User: The target is phospholipase A2 from Patiria miniata. The sequences, target first and then the starting binder, are these.
Target: MAGKSVVFLFVCALTLITEGQAASRQKRSLPQFALMMTCATGTNPLEYNGYGCYCGSGGSGTPVDATDRCCYAHDRCYSRLKSDGHCVKETGDVYTMLYRSKQKNCGQSNVQIICKRARQYNWLESLAVFWKTNCAAGACECDRQAALCFKRNRGTFSRSYVNYHKYTRCRY
Starting binder: GISESEIDEAIALVMKSEKRFDLLEEIEDFEDVKPSPELRAELMKAAKKVAKKAKGASPVEYFEAYAEFLDDLIEILEKYRKK

Folding the sequences together gives this model.
């Protein structure tokens, strides 16, 4: 019961404080993902909140460009972690899981992001992630792939898709 | 969405927790060893404490409680190691 309270309260607090929209799936930038995005792109990760149809909240319609497709893939990556049982409720869900990674050459063309694999978590590290090493490693890899995807597609990033009106423009 | 200042605070707390996590990685006393029932009880007490503090918590408050949890783990393990 204690683990449910921690995870649920974090998600509820974000929903109640930061977003009034109740009808759609809400996706929040995670602190670790935000750091990884900054490392990979050299830009303010908030520029991606509300971008296109899939970045930030929402998740329908055709992605508007390559950057939005990065978010689509990231959403699906998280969904697989949840559906395969690695990041289920209690403590350390996919949105609050604190994972181990190394980042080198941030903001440069030769940036490296290295996620610790589940089998590489020692006993104490495994305890600290509530034995959910597959969730930690998986969440890190989802975030890594998205951050590098944003970097590769930065050249076509368009400010016209920032704070996109998803409700009216992201229909099937 | 969450404000830029709230994101900055959460990032600082995560970086602080990463430093504590580095200490857990360096502690070798528990390599390939199951904890005793007494150690498990103390570790479970720390986990329950973080869950209680996280009730109704904002994102910043949650990551503060998590950083305290990692501190508690380190203190428990150091006490156990010295015995």
């Amino acid at each position: 019961m204690a683990g449910k309270s921690v995870v649920f309260l974090f998600v509820c607090a974000l929903t109640l404080i930061t977003e009034g929209q109740a009808a759609s799936r809400q996706k929040r930038s995670l602190p670790q993902f935000a750091l990884m995005m900054t490392c990979a792109t050299g830009t303010n990760p908030l520029e991606y909140n509300g971008y296109g149809c899939y970045c930030g909240s929402g998740g329908s319609g055709t992605p508007v460009d390559a950057t939005d497709r990065c978010c689509y893939a990231h959403d699906r990556c998280y969904s697989r972690l949840k559906s395969d049982g690695h990041c289920v409720k209690e403590t350390g869900d996919v949105y609050t899981m604190l994972y181990r990674s190394k980042q080198k050459n941030c903001g440069q063309s030769n940036v490296q992001i290295i996620c610790k694999r589940a089998r590489q978590y020692n006993w104490l590290e495994s305890l600290a992630v509530f034995w959910k090493t597959n969730c930690a490693a998986g969440a890190c890899e989802c975030d890594r792939q998205a951050a590098l995807c944003f970097k590769r597609n930065r050249g076509t990033f368009s400010r016209s898709y920032v704070n996109y009106h998803k409700y009216t423009r992201c229909r099937y | 969405g969450i404000s830029e200042s709230e994101i900055d605070e959460a990032i600082a707390l995560v970086m602080k927790s990463e430093k504590r996590f580095d200490l857990l990685e360096e502690i070798e006393d528990f390599e390939d060893v199951k904890p005793s029932p007494e150690l498990r009880a103390e570790l479970m007490k720390a986990a329950k404490k973080v869950a209680k503090k996280a009730k109704g918590a904002s994102p910043v408050e949650y990551f503060e409680a998590y950083a305290e949890f990692l501190d508690d783990l380190i203190e428990i393990l150091e006490k156990y190691r010295k015995k």
Everything said here about structure or binding is calculated from models, and no experiment has tested it. The first mutant combines F21T, F63L and L70V. In the working design, binder F21 on helix 1 packs on target L98, R100, E125, A128 and V129. F63 on helix 3 packs on target P31 and L98, and L70, also on helix 3, only grazes target A128. Evaluate the triple swap: better binder, worse binder, or equivalent?

Model: Worse binder, by a large predicted margin, so the working design stays as it is. The model cannot settle on a way to dock this mutant, so there are no new contacts to read. A likely contributor is F21T, which puts a small, partly polar side chain where a large greasy ring sat, but the three swaps are not separated.

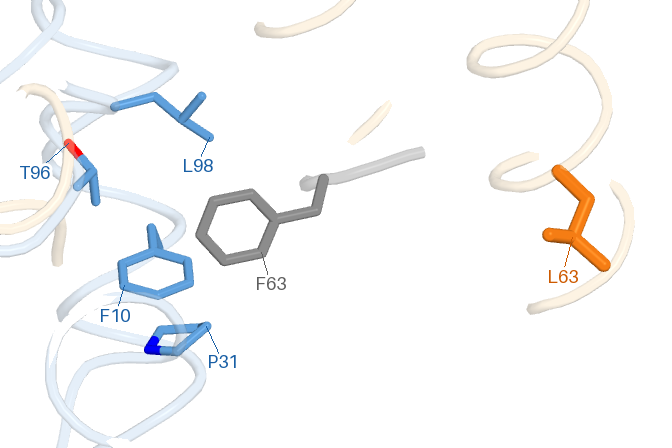
Close-up of F63L placed in the earlier design's pose, with the old side chain in gray, the new one in orange and target residues F10, P31, T96 and L98 in blue. In every panel, a dashed line is a polar contact in that particular model; the discussion ignores those that don't recur across predictions.

User: Next, I11V with Y62L. Binder I11 sits on helix 1 with no lasting contact to the target, while Y62 on helix 3 packs on target T96. Label this mutant as gain, loss, or neutral with respect to binding.

Model: Loss, and a large one by prediction; neither swap is kept. No reliable docked arrangement comes out of the model, so the fate of the T96 contact is unknown. I11V is a small trim between greasy side chains, whereas Y62L removes an aromatic ring that touches the target. That makes Y62L the likelier culprit, though this is an inference from a pair.

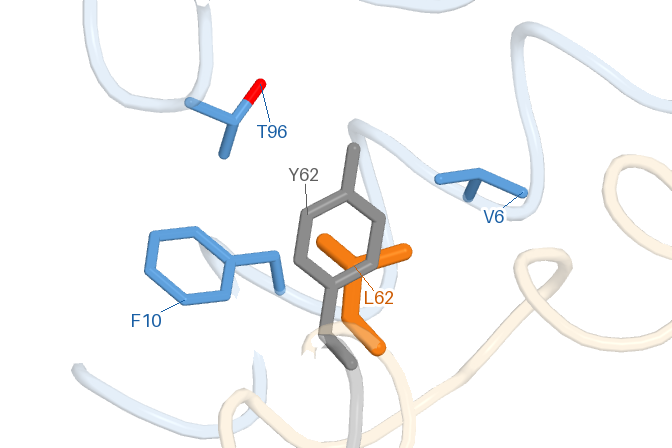
Close-up of Y62L placed in the earlier design's pose, with target residues V6, F10 and T96.

User: Now F21D and L24K, both on helix 1. F21 still packs on target L98, R100, E125, A128 and V129, and binder L24 lightly touches target N122, L124 and A128. Would one anticipate this mutant to bind the target less well than the working design?

Model: Yes, much weaker binding is predicted, and the working design is unchanged. The model gives no trustworthy placement for the mutant. Both swaps replace a greasy side chain with a charged one, and charge is costly to bury against nonpolar neighbors such as target L98 and A128. That probably matters here, but the pair can't say which swap does more harm.

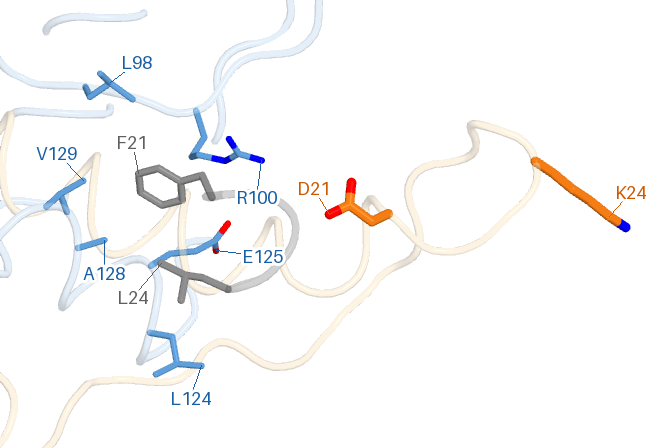
Close-up of F21D and L24K placed in the earlier design's pose, with target residues L98, R100, L124, E125, A128 and V129.

User: What about F21H, F30L and A57L together? F21 has the contacts already described. Binder F30, in the loop after helix 1, packs on target L124, and A57, in the loop before helix 3, has no steady partner on the target. Tell me plainly whether this mutant helps or harms the binder's binding.

Model: It harms it, and the predicted drop is large, so all three swaps are discarded. Once more the docking is too uncertain to describe new contacts. Histidine keeps a ring at position 21 but is smaller and more polar than phenylalanine, which may suit that greasy spot poorly. F30L and A57L could also contribute.

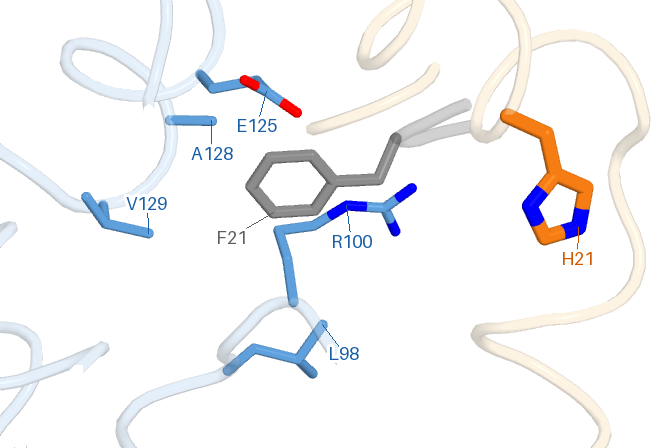
Close-up of F21H placed in the earlier design's pose, with target residues L98, R100, E125, A128 and V129.

User: Take P35R with L43I. Binder P35, in the loop before helix 2, packs on target W123. L43, on helix 2, packs on target W123 and L127. Which direction does the affinity for the target move with this mutant?

Model: Nowhere, by prediction; it stays about level, and the working design is kept. The binder settles into a shifted pose. R35 has no steady contact with the target, I43 lightly meets target F10 and L127, and binder P59 no longer packs on target L14. From those losses alone one would have expected a predicted decline, so the contacts don't explain why the mutant holds level.

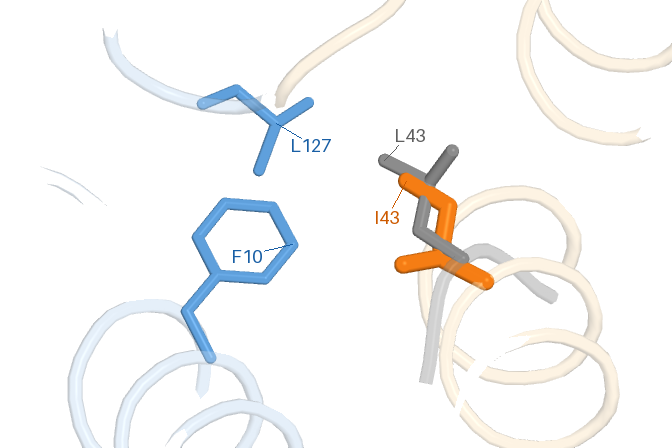
Close-up of L43I with the old binder laid onto the new pose, showing target residues F10 and L127.

User: Now E25Y and A54K. Binder E25 on helix 1 forms salt bridges with target R100 and K116, and its backbone hydrogen-bonds to target N122. It also packs on target E125, a residue of like charge. A54 on helix 2 has no steady target contact. Could this mutant cost the binder some of its grip on the target?

Model: Yes, the predicted grip loosens, and the working design stands. In a shifted pose, Y25 hydrogen-bonds to target K116 and E125 and packs on E125, while K54 still finds no steady partner. The backbone hydrogen bond from binder E18 to target R100 disappears. Tyrosine carries no negative charge, so the salt bridges are gone, and the new hydrogen bonds may not make up for them.

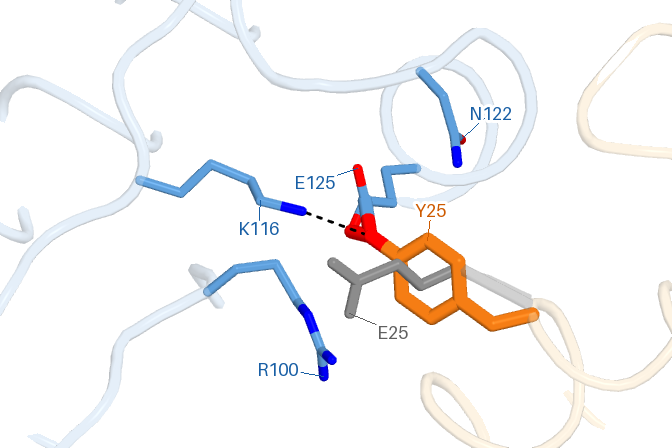
Close-up of E25Y, with target residues R100, K116, N122 and E125.

User: The next mutant carries L24R, E25D and F63L. L24 lightly touches target N122, L124 and A128, E25 holds the salt bridges just described, and F63 packs on target P31 and L98. Evaluate it: better binder, worse binder, or equivalent?

Model: Worse binder, with a large predicted fall; nothing is carried forward. The model doesn't commit to any one pose. E25D keeps the negative charge on a shorter side chain, which may not reach target R100 and K116 as well. With L24R and F63L present too, that is only one possible cause.

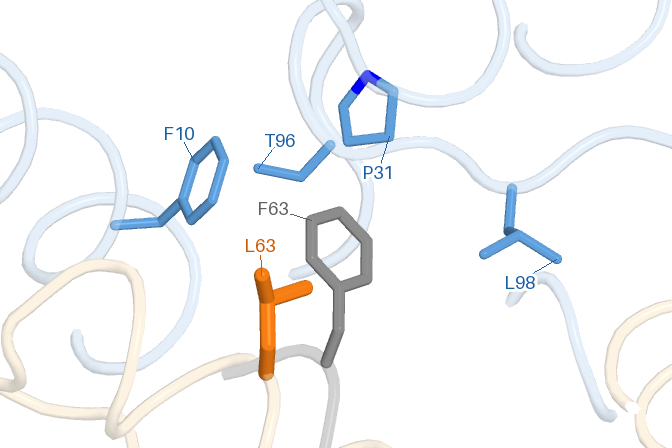
Close-up of F63L placed in the earlier design's pose, with target residues F10, P31, T96 and L98.

User: Consider F21P, V50P and Y62E. F21 packs on the same target group as before, and Y62 packs on target T96. V50, on helix 2, has no steady contact with the target. Label this mutant as gain, loss, or neutral with respect to binding.

Model: Loss, again predicted to be large, and the working design is untouched. No docked position can be relied on. Proline tends to disrupt helices, and this mutant places one in helix 1 and another in helix 2, so the binder's own fold may suffer. Y62E adds a charge as well, and the three effects can't be told apart.

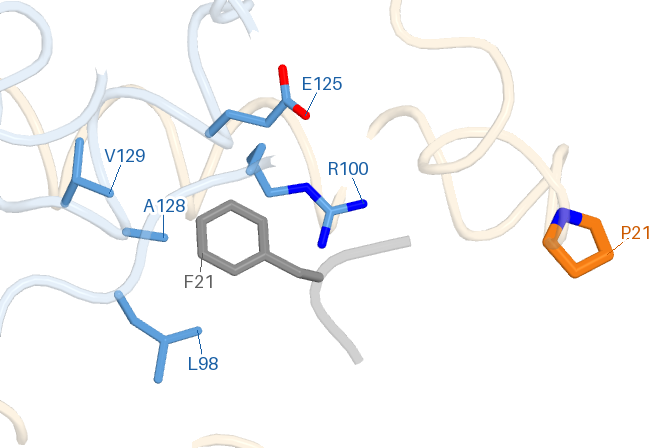
Close-up of F21P placed in the earlier design's pose, with target residues L98, R100, E125, A128 and V129.

User: Now A51V and K55Q. Binder A51 is on helix 2 and K55 is in the loop that follows; neither has a steady contact with the target. Would one anticipate this mutant to bind the target less well than the working design?

Model: No, comparable binding is predicted, and with no improvement the working design stays. The pose shifts, V51 packs on target T91, and Q55 remains without a steady partner. Valine's extra bulk plausibly accounts for the T91 contact, yet that contact brings no visible benefit.

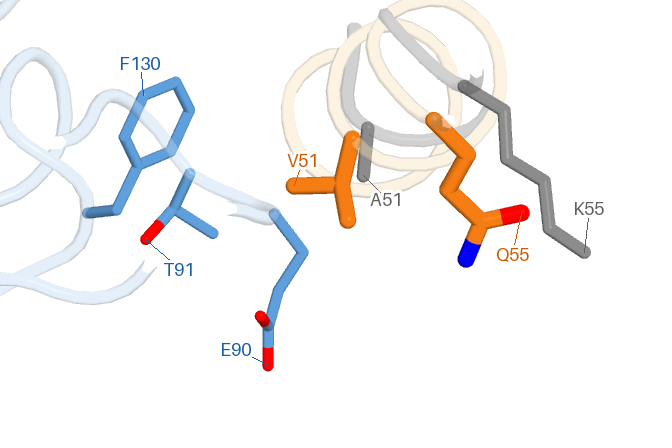
Close-up of A51V and K55Q with the old binder laid onto the new pose, showing target residues E90, T91 and F130.

User: Try V50L, A54V and L77F. V50 and A54, both on helix 2, lack steady target contacts. L77, near the end of helix 3, packs on target L124. Tell me plainly whether this mutant helps or harms the binder's binding.

Model: Neither, really; the prediction is about even, and the swaps are not kept. In a shifted pose, L50 packs on target F130, V54 brushes target Q21, and F77 packs on target W123 and L124. In exchange, binder P35 loses target W123 and binder P59 loses target L14. The larger greasy side chains gain contacts, and the losses elsewhere may cancel them.

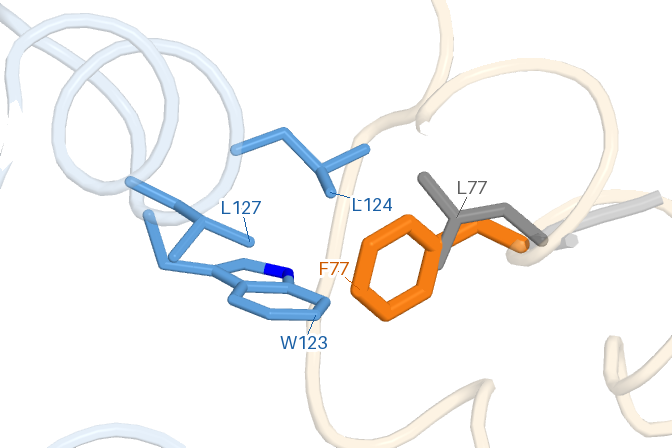
Close-up of L77F with the old binder laid onto the new pose, showing target residues W123, L124 and L127.

User: Next come I11E and Y62F. I11 on helix 1 has no steady contact with the target, and Y62 on helix 3 packs on target T96. Which direction does the affinity for the target move with this mutant?

Model: Downward, by prediction, so the working design remains. The pose shifts, but F62 still packs on target T96 and binder F63 now packs there too. E11 has no steady contact. The listed contacts don't explain the decline, and the pair doesn't show which swap is responsible.

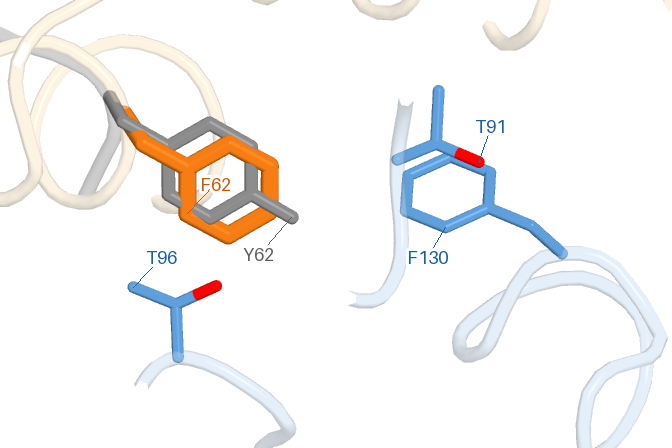
Close-up of Y62F with the old binder laid onto the new pose, showing target residues T91, T96 and F130.

User: Now V33T with Y62L. Binder V33 sits in the loop between helices 1 and 2, without a steady target contact. Y62 packs on target T96. Could this mutant cost the binder some of its grip on the target?

Model: Yes, the predicted grip loosens greatly, and neither swap is carried forward. The model offers no dependable pose. Y62L was also part of the I11V mutant, which also fell far behind. Leucine is greasy but lacks tyrosine's ring, so losing the ring is a reasonable suspect, although Y62L has never been tried alone.

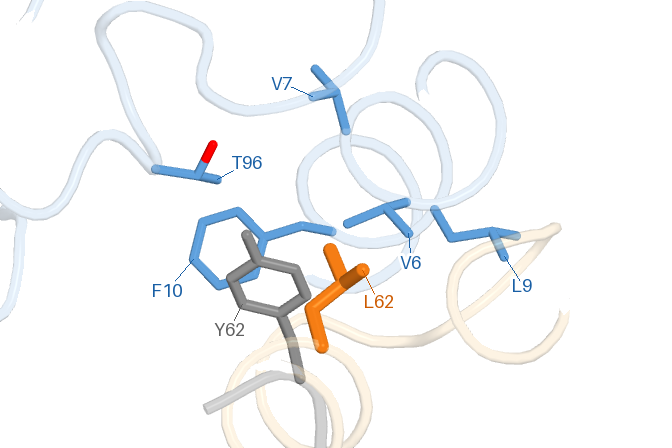
Close-up of Y62L placed in the earlier design's pose, with target residues V6, V7, L9, F10 and T96.

User: Consider I7T and P59A. I7, early in helix 1, has no steady contact with the target. P59, at the start of helix 3, packs on target L14. Evaluate this mutant: better binder, worse binder, or equivalent?

Model: Better binder, by prediction, so I7T and P59A both enter the working design. T7 now packs on target V11, and A59 packs on target R28 instead of L14. Both new side chains are smaller than the old ones, which may let the binder sit differently at this edge. These contacts are modest, and the credit can't be divided between the swaps.

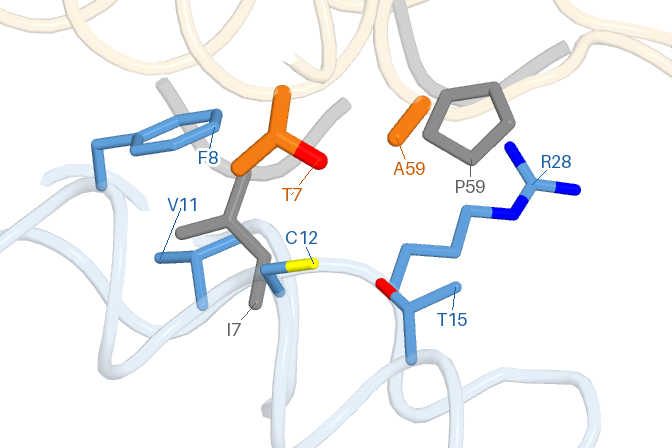
Close-up of I7T and P59A with the old binder laid onto the new pose, showing target residues F8, V11, C12, T15 and R28.

User: On that updated design, try E25Y and Y62H. E25 still has its salt bridges with target R100 and K116 and packs on target E125. Y62 packs on target T96. Label this mutant as gain, loss, or neutral with respect to binding.

Model: Loss, predicted to be large, and the working design keeps E25 and Y62. The model can't place the mutant with any confidence. E25Y removes the negative charge that pairs with two positive target residues, which probably hurts. Y62H also changes a contact residue, so the blame may be shared.

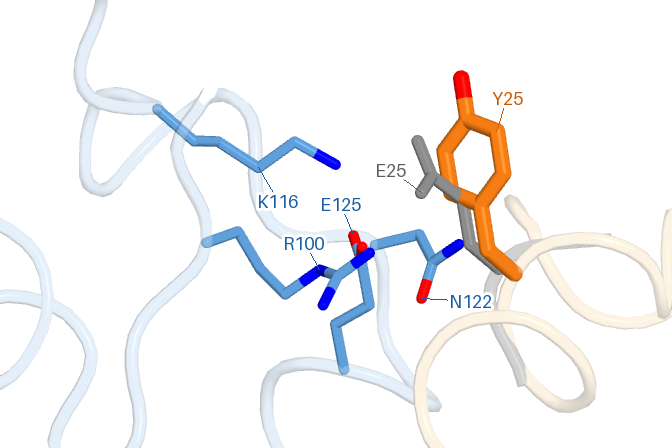
Close-up of E25Y placed in the earlier design's pose, with target residues R100, K116, N122 and E125.

User: Now A51F and F63Y. In the current working design, A51 on helix 2 lightly touches target T91, and F63 on helix 3 lightly touches target S29 and T96. Would one anticipate this mutant to bind the target less well than the working design?

Model: No, better binding is predicted, and both swaps are carried forward. F51 packs on target T91 and F130. The side chain of Y63 hydrogen-bonds to the backbone of target S29, and the residue packs on target P31 and L98. Tyrosine keeps the aromatic surface and adds a polar group, a plausible advantage here, though F51 may contribute as much.

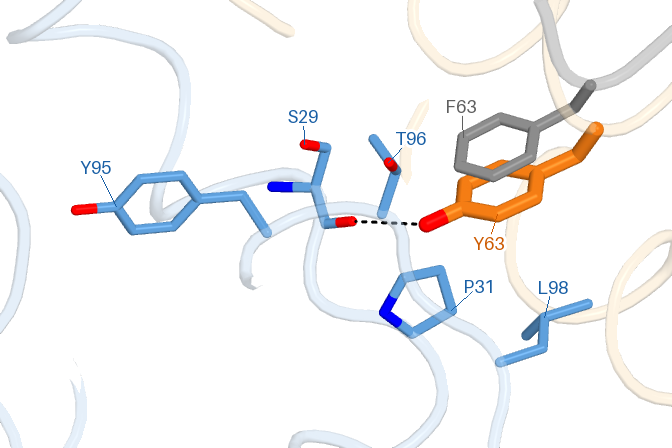
Close-up of F63Y, with target residues S29, P31, Y95, T96 and L98.

User: Next, F21L, R40F and F51Q. F21 now packs on target R100, E125 and A128. R40, on helix 2, has no steady target contact, and the newly introduced F51 packs on target T91 and F130. Tell me plainly whether this mutant helps or harms the binder's binding.

Model: It helps, by prediction, and all three swaps join the working design. The pose shifts: L21 packs on target R100 alone, F40 packs on target W123, and Q51 keeps target F130 but not T91. Binder P35 loses its contact with W123. The clearest new contact is F40, an aromatic ring against the tryptophan, but no mutant isolates its effect.

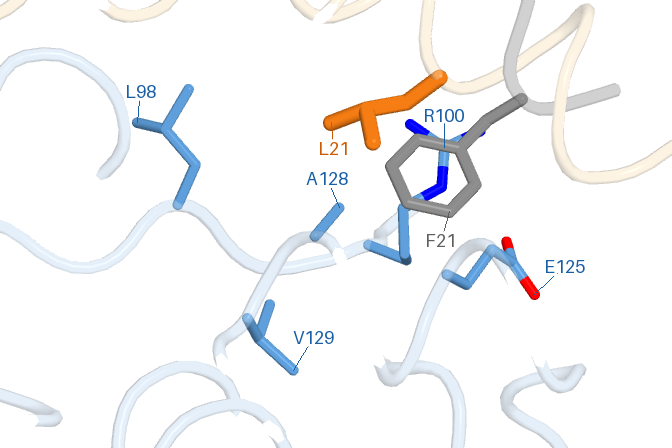
Close-up of F21L, with target residues L98, R100, E125, A128 and V129.

User: Take E28V and L70Y. Binder E28, in the loop after helix 1, has no steady contact with the target, and L70 on helix 3 barely reaches target A128. Which direction does the affinity for the target move with this mutant?

Model: Downward, and far, by prediction; the working design is unchanged. No pose is firm enough to interpret. Neither old residue has much contact to lose, so the contacts don't explain the size of the fall. Tyrosine is bulkier than leucine and might crowd its surroundings, but that is a guess.

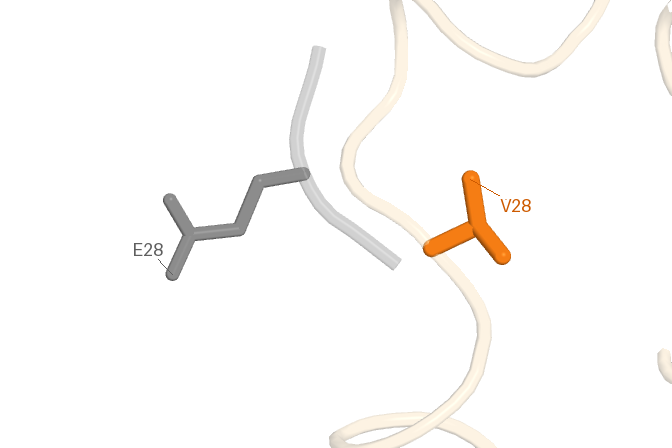
Close-up of E28V placed in the earlier design's pose, where no target residue is close enough to be drawn.

User: Now V14I and E25Q, both on helix 1. V14 packs on target P31, Q32 and L98. E25 has salt bridges with target R100 and K116, a backbone hydrogen bond to target N122, and packing on target E125. Could this mutant cost the binder some of its grip on the target?

Model: Yes, the predicted grip loosens, so neither swap is kept. In the shifted pose, I14 retains all of V14's partners, while Q25 only skims target R100, K116, N122 and E125. Binder E18 also loses its hydrogen bond to target Q32. Glutamine is similar in size to glutamate but uncharged, so the lost salt bridges are the likeliest reason.

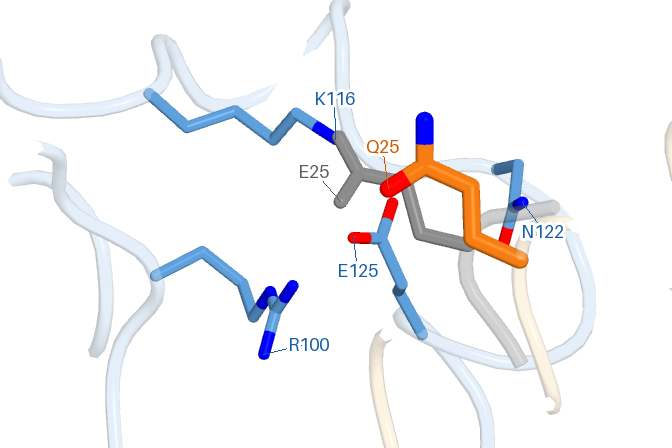
Close-up of E25Q, with target residues R100, K116, N122 and E125.

User: Which design comes out on top, and what does this target want from a binder?

Model: The best is the working design as it stood after F21L, R40F and F51Q, which also carries I7T, P59A and F63Y. It is predicted to bind far better than the starting binder.
Final binder: GISESETDEAIALVMKSEKRLDLLEEIEDFEDVKPSPELFAELMKAAKKVQKKAKGASAVEYYEAYAEFLDDLIEILEKYRKK

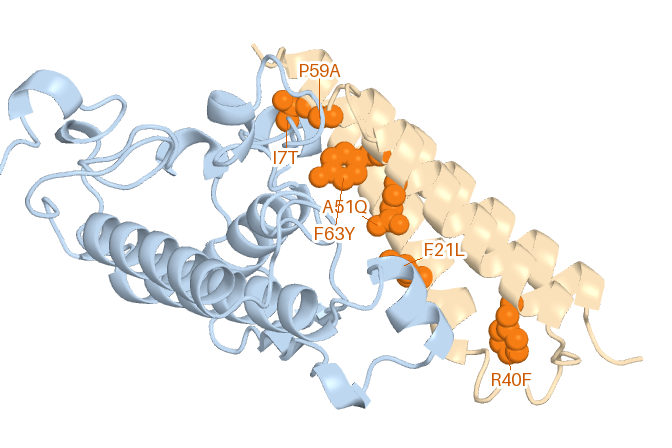
The whole final complex, with the target in pale blue, the binder in pale orange and the side chains that differ from the start as orange spheres.

The predictions favor a mostly greasy binder face with a few well-placed acids. On helix 1, a glutamate at position 25 looks valuable: it pairs with target R100 and K116, and every mutant that replaced it, with tyrosine, aspartate or glutamine, was predicted to be worse, though always with other swaps present. D22 adds a salt bridge to R100 and was never varied.

Position 21 seems to want a large greasy side chain. Phenylalanine and leucine both appear in working designs, while the mutants with threonine, aspartate, histidine or proline there were all predicted to fall far behind.

Around target W123, L124 and F130, greasy and aromatic side chains suit the surface. F30, F40, L43, V50, Y66, F69 and L77 all pack there in the final model. Position 51 is more tolerant, since both phenylalanine and glutamine feature in designs predicted to improve.

On helix 3, position 63 favors an aromatic residue. Tyrosine came with a predicted gain and still packs on target P31, although its hydrogen bond to S29 is absent from the final model; both mutants with leucine there did badly. Y62 is best left alone: its replacements all came with predicted losses, even though it has no steady contact in the final model.

What to avoid, on these predictions, is charge or proline at position 21, loss of the glutamate at 25, and disturbance of L70, where mutants with either valine or tyrosine fell sharply. Because the swaps came in groups, these remain leanings to test one at a time.